User: The target is a GFA family protein.

Target sequence: MPNENGGSGGCLCGGVHYRVDGRLADVGACHCGQCRKTTGHYFAATSCDRSALTFEADETLAWYQSSAGARRGFCSRCGASLFWERNDSGKIDILAGTLDQPTGLKMTNHIYVDDKGDYYDITDGLPQYGQYR

Starting minibinder: GRAALIAALLKLSNKEINKVEKKMLKAVKKEFKKLRKKAKKNKALKKKLKAAEHEIEDEIDRFINYVFYLKNGAGPQ

Folding the sequences together gives this model.
Amino acid sequence: MPNENGGSGGCLCGGVHYRVDGRLADVGACHCGQCRKTTGHYFAATSCDRSALTFEADETLAWYQSSAGARRGFCSRCGASLFWERNDSGKIDILAGTLDQPTGLKMTNHIYVDDKGDYYDITDGLPQYGQYR
Amino acid sequence: GRAALIAALLKLSNKEINKVEKKMLKAVKKEFKKLRKKAKKNKALKKKLKAAEHEIEDEIDRFINYVFYLKNGAGPQ
């Protein structure tokens, strides 16, 4: 699907299923400590206007207020990590791996590589930033 | 510069920072609407202008996410 048309996705068990009707940004990879702990690796996410995101199923959707002013969405039944958002910002990040394929998306950069897990190398040739560009 | 802007934003509440972002995004959309009007019937230029607008909007969001990280220890970006 083209970036301008959005897509659909969800968790493993079907308890969370969403649709995006609108543009999805390029995928950025965040290697920070919170992203590592919540995903088990790194946080590869697209983003969209929150108003473009609707839920076809959300019975198992849960939120963890991971800092003052930001929260992370996940499935309370199967454990899938799905979202990050600043509270009341009107924007939401969506883990690209939760989108139904084909996504039409590409990863374009890595941030917070100073906090990257020590068990892998980044070899894709994309820009890497220690914290933020 | 950037360091001065970050320092100023760090003095604001999270709610105030979100309001600043919304105002920045609104201003960008308004200016790009004017530019697309100047492009008249040139569809190729209008498409390039929309793509440029999206790139700037994404940069603003990433920048504000970084400010939130500095202030709150939060977020993937």

Reply: All structures and binding changes here are computed predictions, not measurements.

User: Would a variant with alanine in place of Phe63 and glycine in place of Ala74 beat the starting binder?

Reply: Probably not; it is predicted to fall short. Phe63, in the binder's third helix, packs against target Tyr132, while Ala74, in its tail loop, grazes target Gln34 and Ser67. Losing the ring may matter, but no reliable pose emerges to show it.

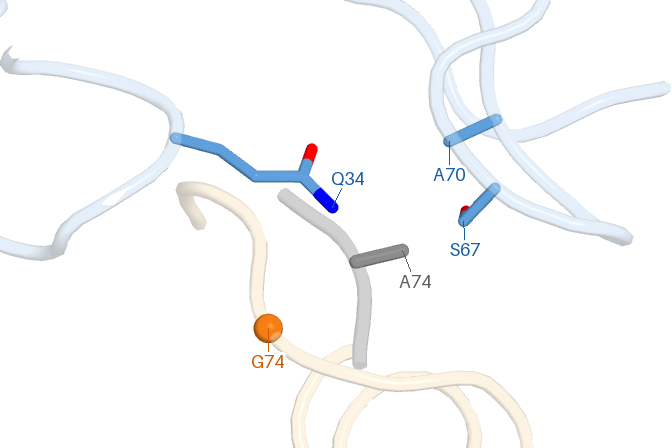
Glycine in place of Ala74 near target Gln34, Ser67 and Ala70, with the old side chain gray, the new residue orange and the target's residues blue. In every panel, a dashed line is a polar contact in that particular model; the text counts only contacts that most of the models share.

User: How would you classify glutamine in place of Asn18, aspartate in place of Glu21 and arginine in place of Tyr66: enhancing, neutral or detrimental?

Reply: Strongly detrimental, by prediction. From the binder's second helix, Asn18 hydrogen-bonds to target Arg86 and the Asn87 backbone, and Glu21 forms a salt bridge with Arg86. Binder Tyr66 rests on target Tyr132. The variant cannot be placed confidently, so mismatched side-chain lengths and lost aromatic packing are only possible causes.

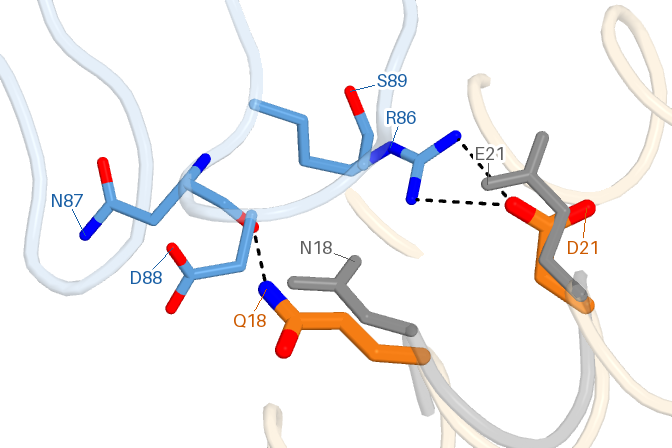
Glutamine in place of Asn18 and aspartate in place of Glu21, beside target Arg86 through Ser89.

User: Is aspartate in place of Glu21, with leucine in place of Phe63, a gain or a loss?

Reply: A predicted loss. The shorter acid may reach target Arg86 less easily, and leucine lacks the flat ring that meets target Tyr132. With the pose uncertain, neither explanation can be checked.

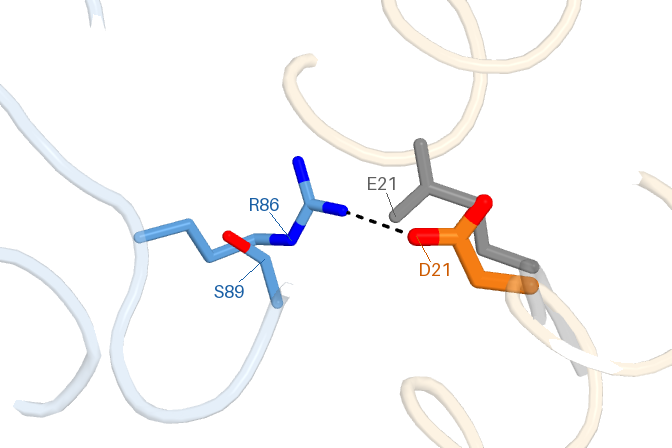
Aspartate in place of Glu21, near target Arg86 and Ser89.

User: True or false: phenylalanine in place of Tyr66, with valine in place of Ala74, changes binding very little.

Reply: False; predicted binding improves. Without its hydroxyl, the binder's ring packs against target Gln131 as well as Tyr132. Binder Val74 brushes target Cys32 and Gln34, and binder Tyr69 gains contact with target Trp84. Either mutation could be responsible, and both enter the working design.

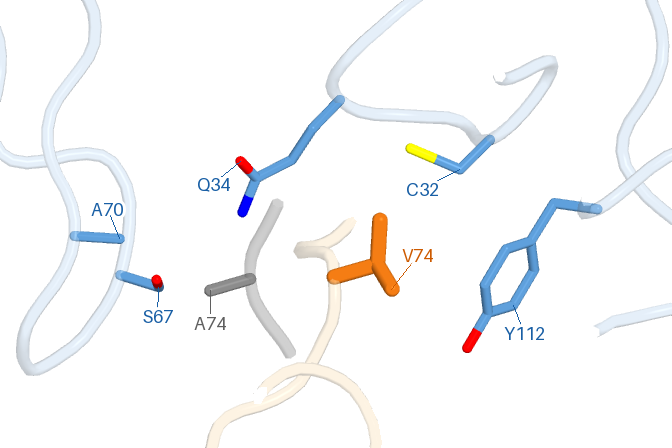
Valine in place of Ala74, near target Cys32, Gln34 and Tyr112.

User: Is binding tighter or looser with tyrosine in place of Glu21, tryptophan in place of Asp58 and leucine in place of Val74?

Reply: Looser, in the model. The binder's acids give up salt bridges to target Arg86 and Arg23. In a shifted pose, the tyrosine meets target Ser89, the leucine meets Ser67, and the tryptophan covers a patch including Arg23, Ala25 and Lys91. Added bulk apparently does not repay the lost charge pairing.

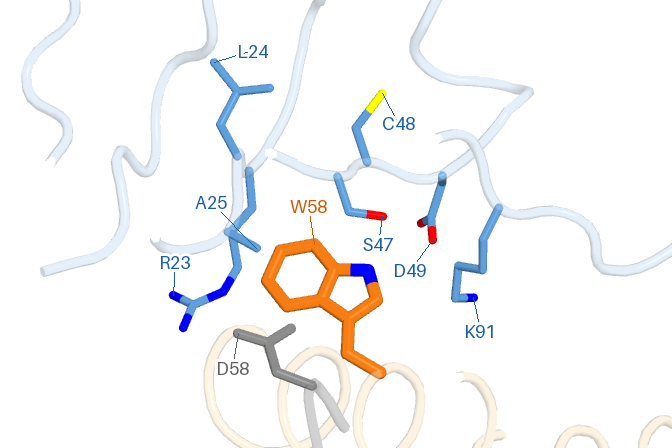
Tryptophan in place of Asp58, near target Arg23, Ala25, Cys48 and Lys91.

User: Would aspartate in place of Phe68, with leucine in place of Val74, beat the working design?

Reply: Probably not; it is predicted to fall far short. Binder Phe68 lies against target Gly69, Ala70 and Arg86, whereas aspartate keeps only Arg86 and forms no salt bridge. The leucine settles against target Gln34. The likelier cost is putting a small, charged group where a broad ring fits.

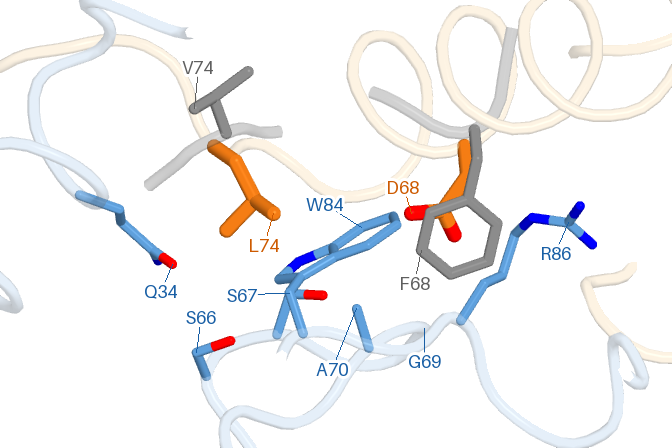
Aspartate in place of Phe68 and leucine in place of Val74, near target Gln34, Gly69, Ala70 and Arg86.

User: Classify lysine in place of Asn65 with tryptophan in place of Tyr69: enhancing, neutral or detrimental?

Reply: Detrimental to predicted affinity. Lysine trades asparagine's hydrogen bond to target Arg86 for a salt bridge with Asp93. The new ring keeps target Tyr112 but leaves Trp84 for Gln131, and binder Arg2 loses target Tyr132 and Arg133. The new charge pair seems not to cover these losses.

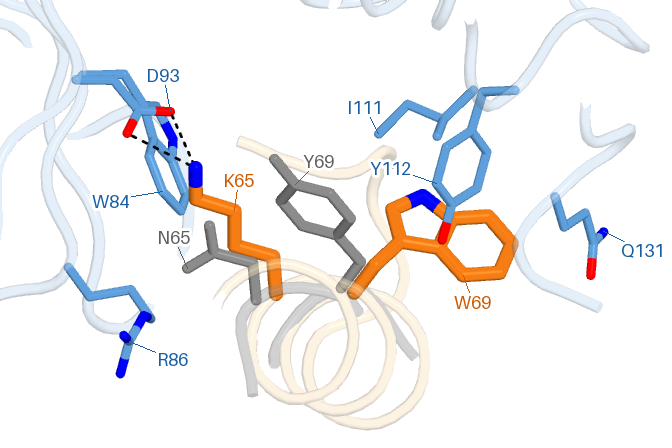
Lysine in place of Asn65 and tryptophan in place of Tyr69, among target Trp84, Arg86, Asp93 and Tyr112.

User: Is tryptophan in place of Tyr69, with glutamate in place of Pro76, a gain or a loss?

Reply: A predicted gain. Here the larger ring keeps target Trp84 and Tyr112 and adds Ile111, plausibly filling this hydrophobic patch better with binder Asn65 intact. The glutamate skims target Gly33, as proline does, plus Gln34 and Asp115. Neither mutation is isolated, and both join the working design.

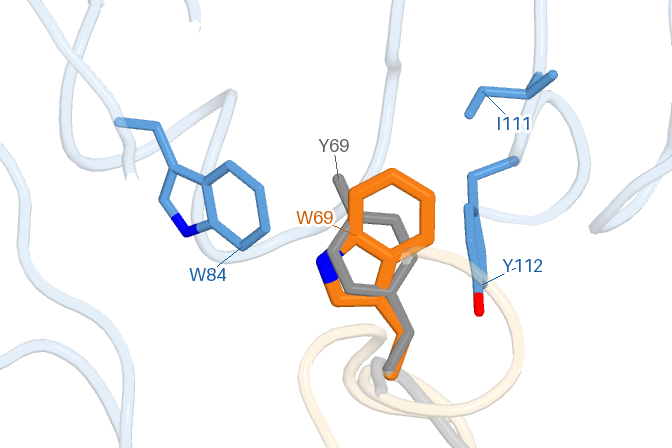
Tryptophan in place of Tyr69, beside target Trp84, Ile111 and Tyr112.

User: True or false: tyrosine in place of both Glu31 and Phe66 changes binding very little.

Reply: False; predicted binding deteriorates. Binder position 31 has no stable target contact either way. Binder Tyr66 stays on target Tyr132 and swaps packing against Gln131 for a hydrogen bond. These contacts do not explain the decline.

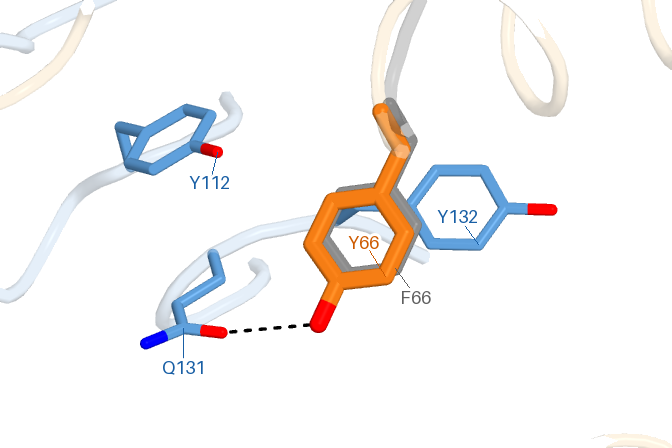
Tyrosine in place of Phe66, near target Tyr112, Gln131 and Tyr132.

User: Is binding tighter or looser with serine in place of Asn18 and arginine in place of His54?

Reply: Much looser, by prediction. Serine may be too short to keep asparagine's hydrogen bonds to target Arg86 and Asn87. Binder His54 bonds to target Glu4 and leans on Arg23, which could repel an incoming arginine. Both ideas are tentative, since the variant has no dependable pose.

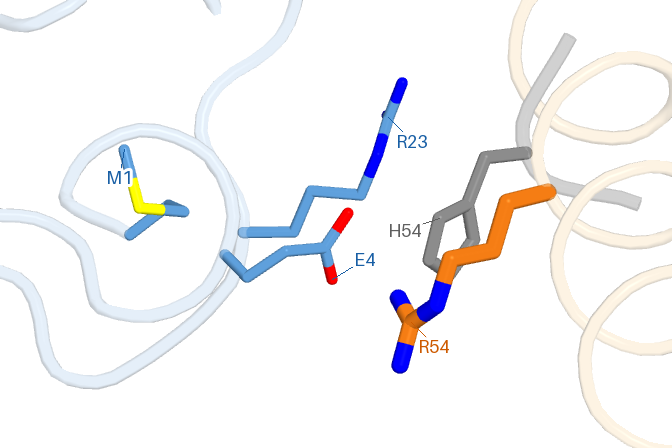
Arginine in place of His54, near target Met1, Glu4 and Arg23.

User: Would histidine in place of Asn18, phenylalanine in place of Asp61 and leucine in place of Phe68 beat the working design?

Reply: Probably not; modelled binding is far weaker. All three surround target Arg86: histidine loses asparagine's hydrogen bonds, phenylalanine replaces a salt bridge with packing, and leucine lets go of target Gly69, Ala70 and Trp84. The pose shifts, suggesting that this cluster helps position the binder.

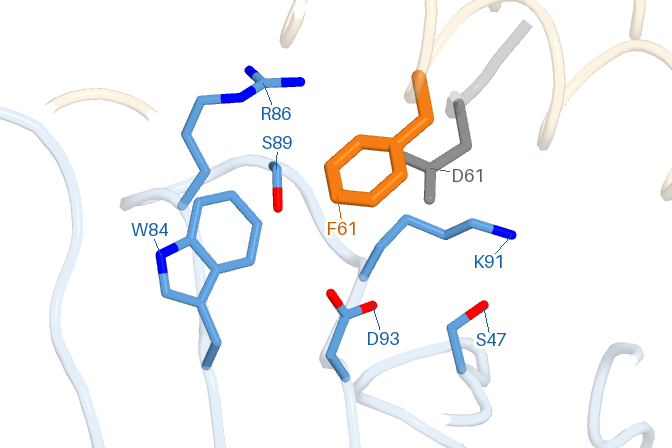
Phenylalanine in place of Asp61, near target Trp84, Arg86, Lys91 and Asp93.

User: Is asparagine in place of His54, with tyrosine in place of Phe66, enhancing, neutral or detrimental?

Reply: About neutral, in the prediction. Asparagine stays against target Arg23 but drops the hydrogen bond to Glu4. Tyrosine keeps target Tyr132, adds Tyr112 and hydrogen-bonds to Gln131. These changes may offset each other, and the working design stays as it is.

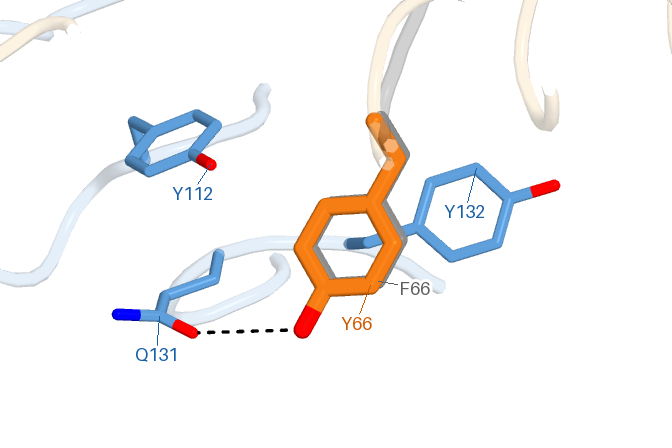
Tyrosine in place of Phe66, with target Tyr112, Gln131 and Tyr132.

User: Is leucine in place of Arg62, with isoleucine in place of Phe66, a gain or a loss?

Reply: A predicted loss. Where arginine only grazes target Tyr132, leucine packs against Arg133. However, isoleucine loses target Gln131, and binder Phe63 loses both its packing and its backbone hydrogen bond to target Tyr132. A ring at binder position 66 may help seat this end of the target.

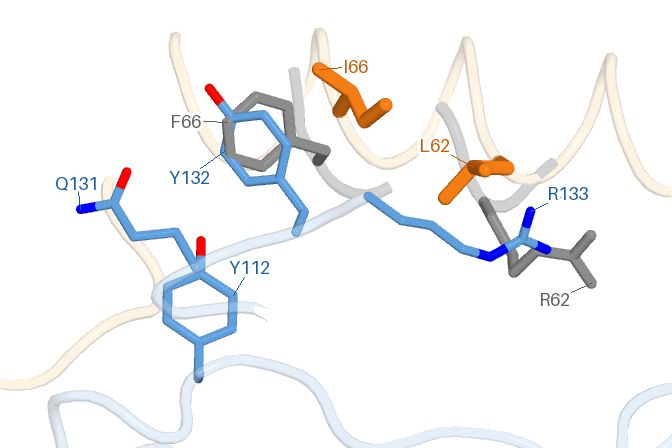
Isoleucine in place of Phe66 and leucine in place of Arg62, near target Gln131, Tyr132 and Arg133.

User: True or false: leucine in place of Ile17, asparagine in place of His54 and tyrosine in place of Phe66 together change binding very little.

Reply: False; predicted binding improves, and all three enter the working design. The asparagine hydrogen-bonds to target Arg23 where histidine bonds to Glu4, and the tyrosine keeps only target Tyr132. Binder Val74 now packs against target Cys32 and Tyr112 and makes a backbone hydrogen bond with Gln34.

Since the other two mutations are neutral as a pair, binder Leu17 appears to make the difference in this setting. It has no steady contact with the target, so it may act through the packing of the binder's own helices.

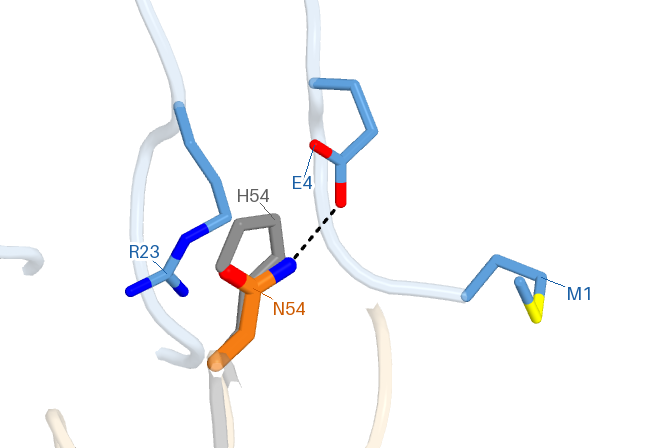
Asparagine in place of His54, near target Met1, Glu4 and Arg23.

User: Is binding tighter or looser with methionine in place of Glu21 and glutamine in place of Glu59?

Reply: Far looser, as modelled. The binder's glutamates form salt bridges with target Arg86 and Arg133, respectively. Methionine merely rests against target Arg86 and Ser89, and glutamine hardly reaches Tyr132 and Arg133. Both replacements are similar in size to glutamate, which points to the lost charges.

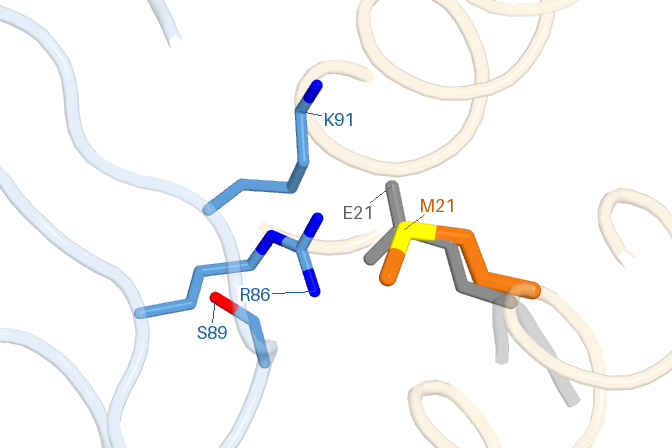
Methionine in place of Glu21, near target Arg86, Ser89 and Lys91.

User: Would aspartate in place of Arg2, with tryptophan in place of Leu25, beat the working design?

Reply: Probably not; weaker binding is expected. Arg2, on the binder's first helix, lies against target Tyr132 and hydrogen-bonds to the Arg133 backbone, while the short aspartate holds neither. Tryptophan meets target Lys91 more fully than leucine does, apparently without making up the difference.

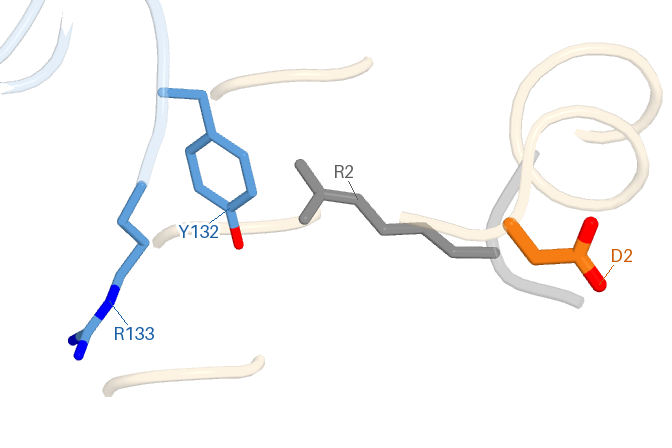
Aspartate in place of Arg2, near target Tyr132 and Arg133.

User: Classify aspartate in place of Glu21, threonine in place of Asp58 and lysine in place of Glu76: enhancing, neutral or detrimental?

Reply: Strongly detrimental to computed affinity. Aspartate keeps the salt bridge to target Arg86, but threonine reduces the one with Arg23 to a hydrogen bond. Binder Glu76 pairs with target Arg36 in the working design, whereas lysine only skims target Asp115 and Gln131. Removing acids that face arginines is the likely cost.

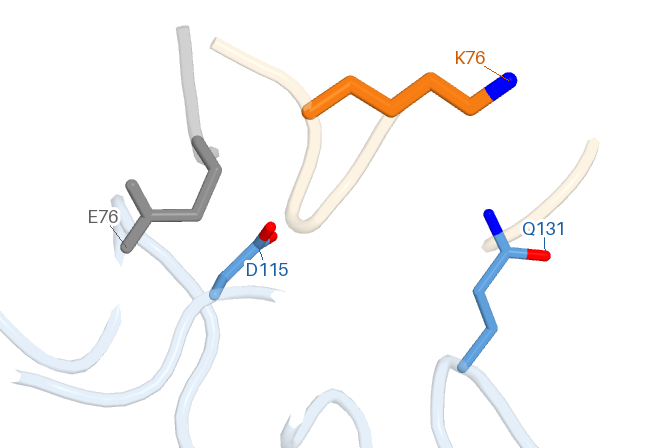
Lysine in place of Glu76, near target Asp115 and Gln131, with the old binder laid onto the new pose.

User: Which design is best overall?

Reply: The working design, which is predicted to bind far better than the start. It carries leucine in place of Ile17, asparagine in place of His54, tryptophan in place of Tyr69, valine in place of Ala74 and glutamate in place of Pro76, with position 66 back to tyrosine.

Final sequence: GRAALIAALLKLSNKELNKVEKKMLKAVKKEFKKLRKKAKKNKALKKKLKAAENEIEDEIDRFINYVFWLKNGVGEQ

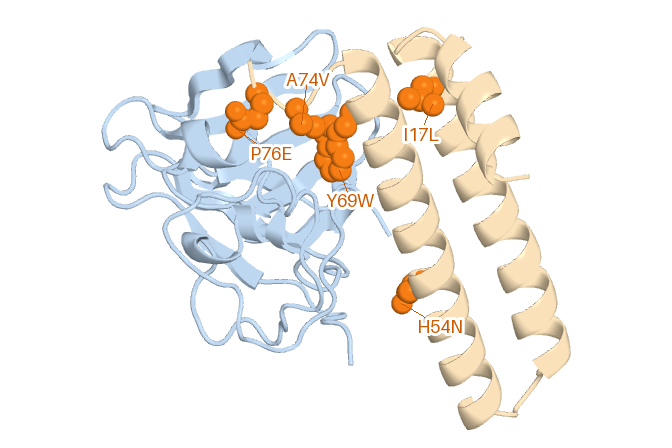
The final complex, with the target pale blue, the binder pale orange and side chains that differ from the start as orange spheres.

User: What does this target want from a binder?

Reply: The predictions favor acids facing its arginines: binder Glu21 and Asp61 at target Arg86, Asp58 at target Arg23, Glu59 at target Arg133 and Glu76 at target Arg36. Binder Asn18 and Asn65 complete the hydrogen bonding around Arg86.

They also favor aromatic packing: binder Phe68 over target Gly69, Ala70 and Trp84; binder Trp69 against target Trp84, Ile111 and Tyr112; and binder Phe63 and Tyr66, alongside Arg2, on target Tyr132. Within the binder, valine suits position 74, asparagine fits at 54, and leucine at 17 seems to help indirectly.

Because mutations come in groups, single-position lessons remain inferences. Still, the predictions argue against neutralizing or reversing those acids, trading salt bridges for bulk, disturbing the asparagines around target Arg86, or replacing the interface rings with nonaromatic side chains.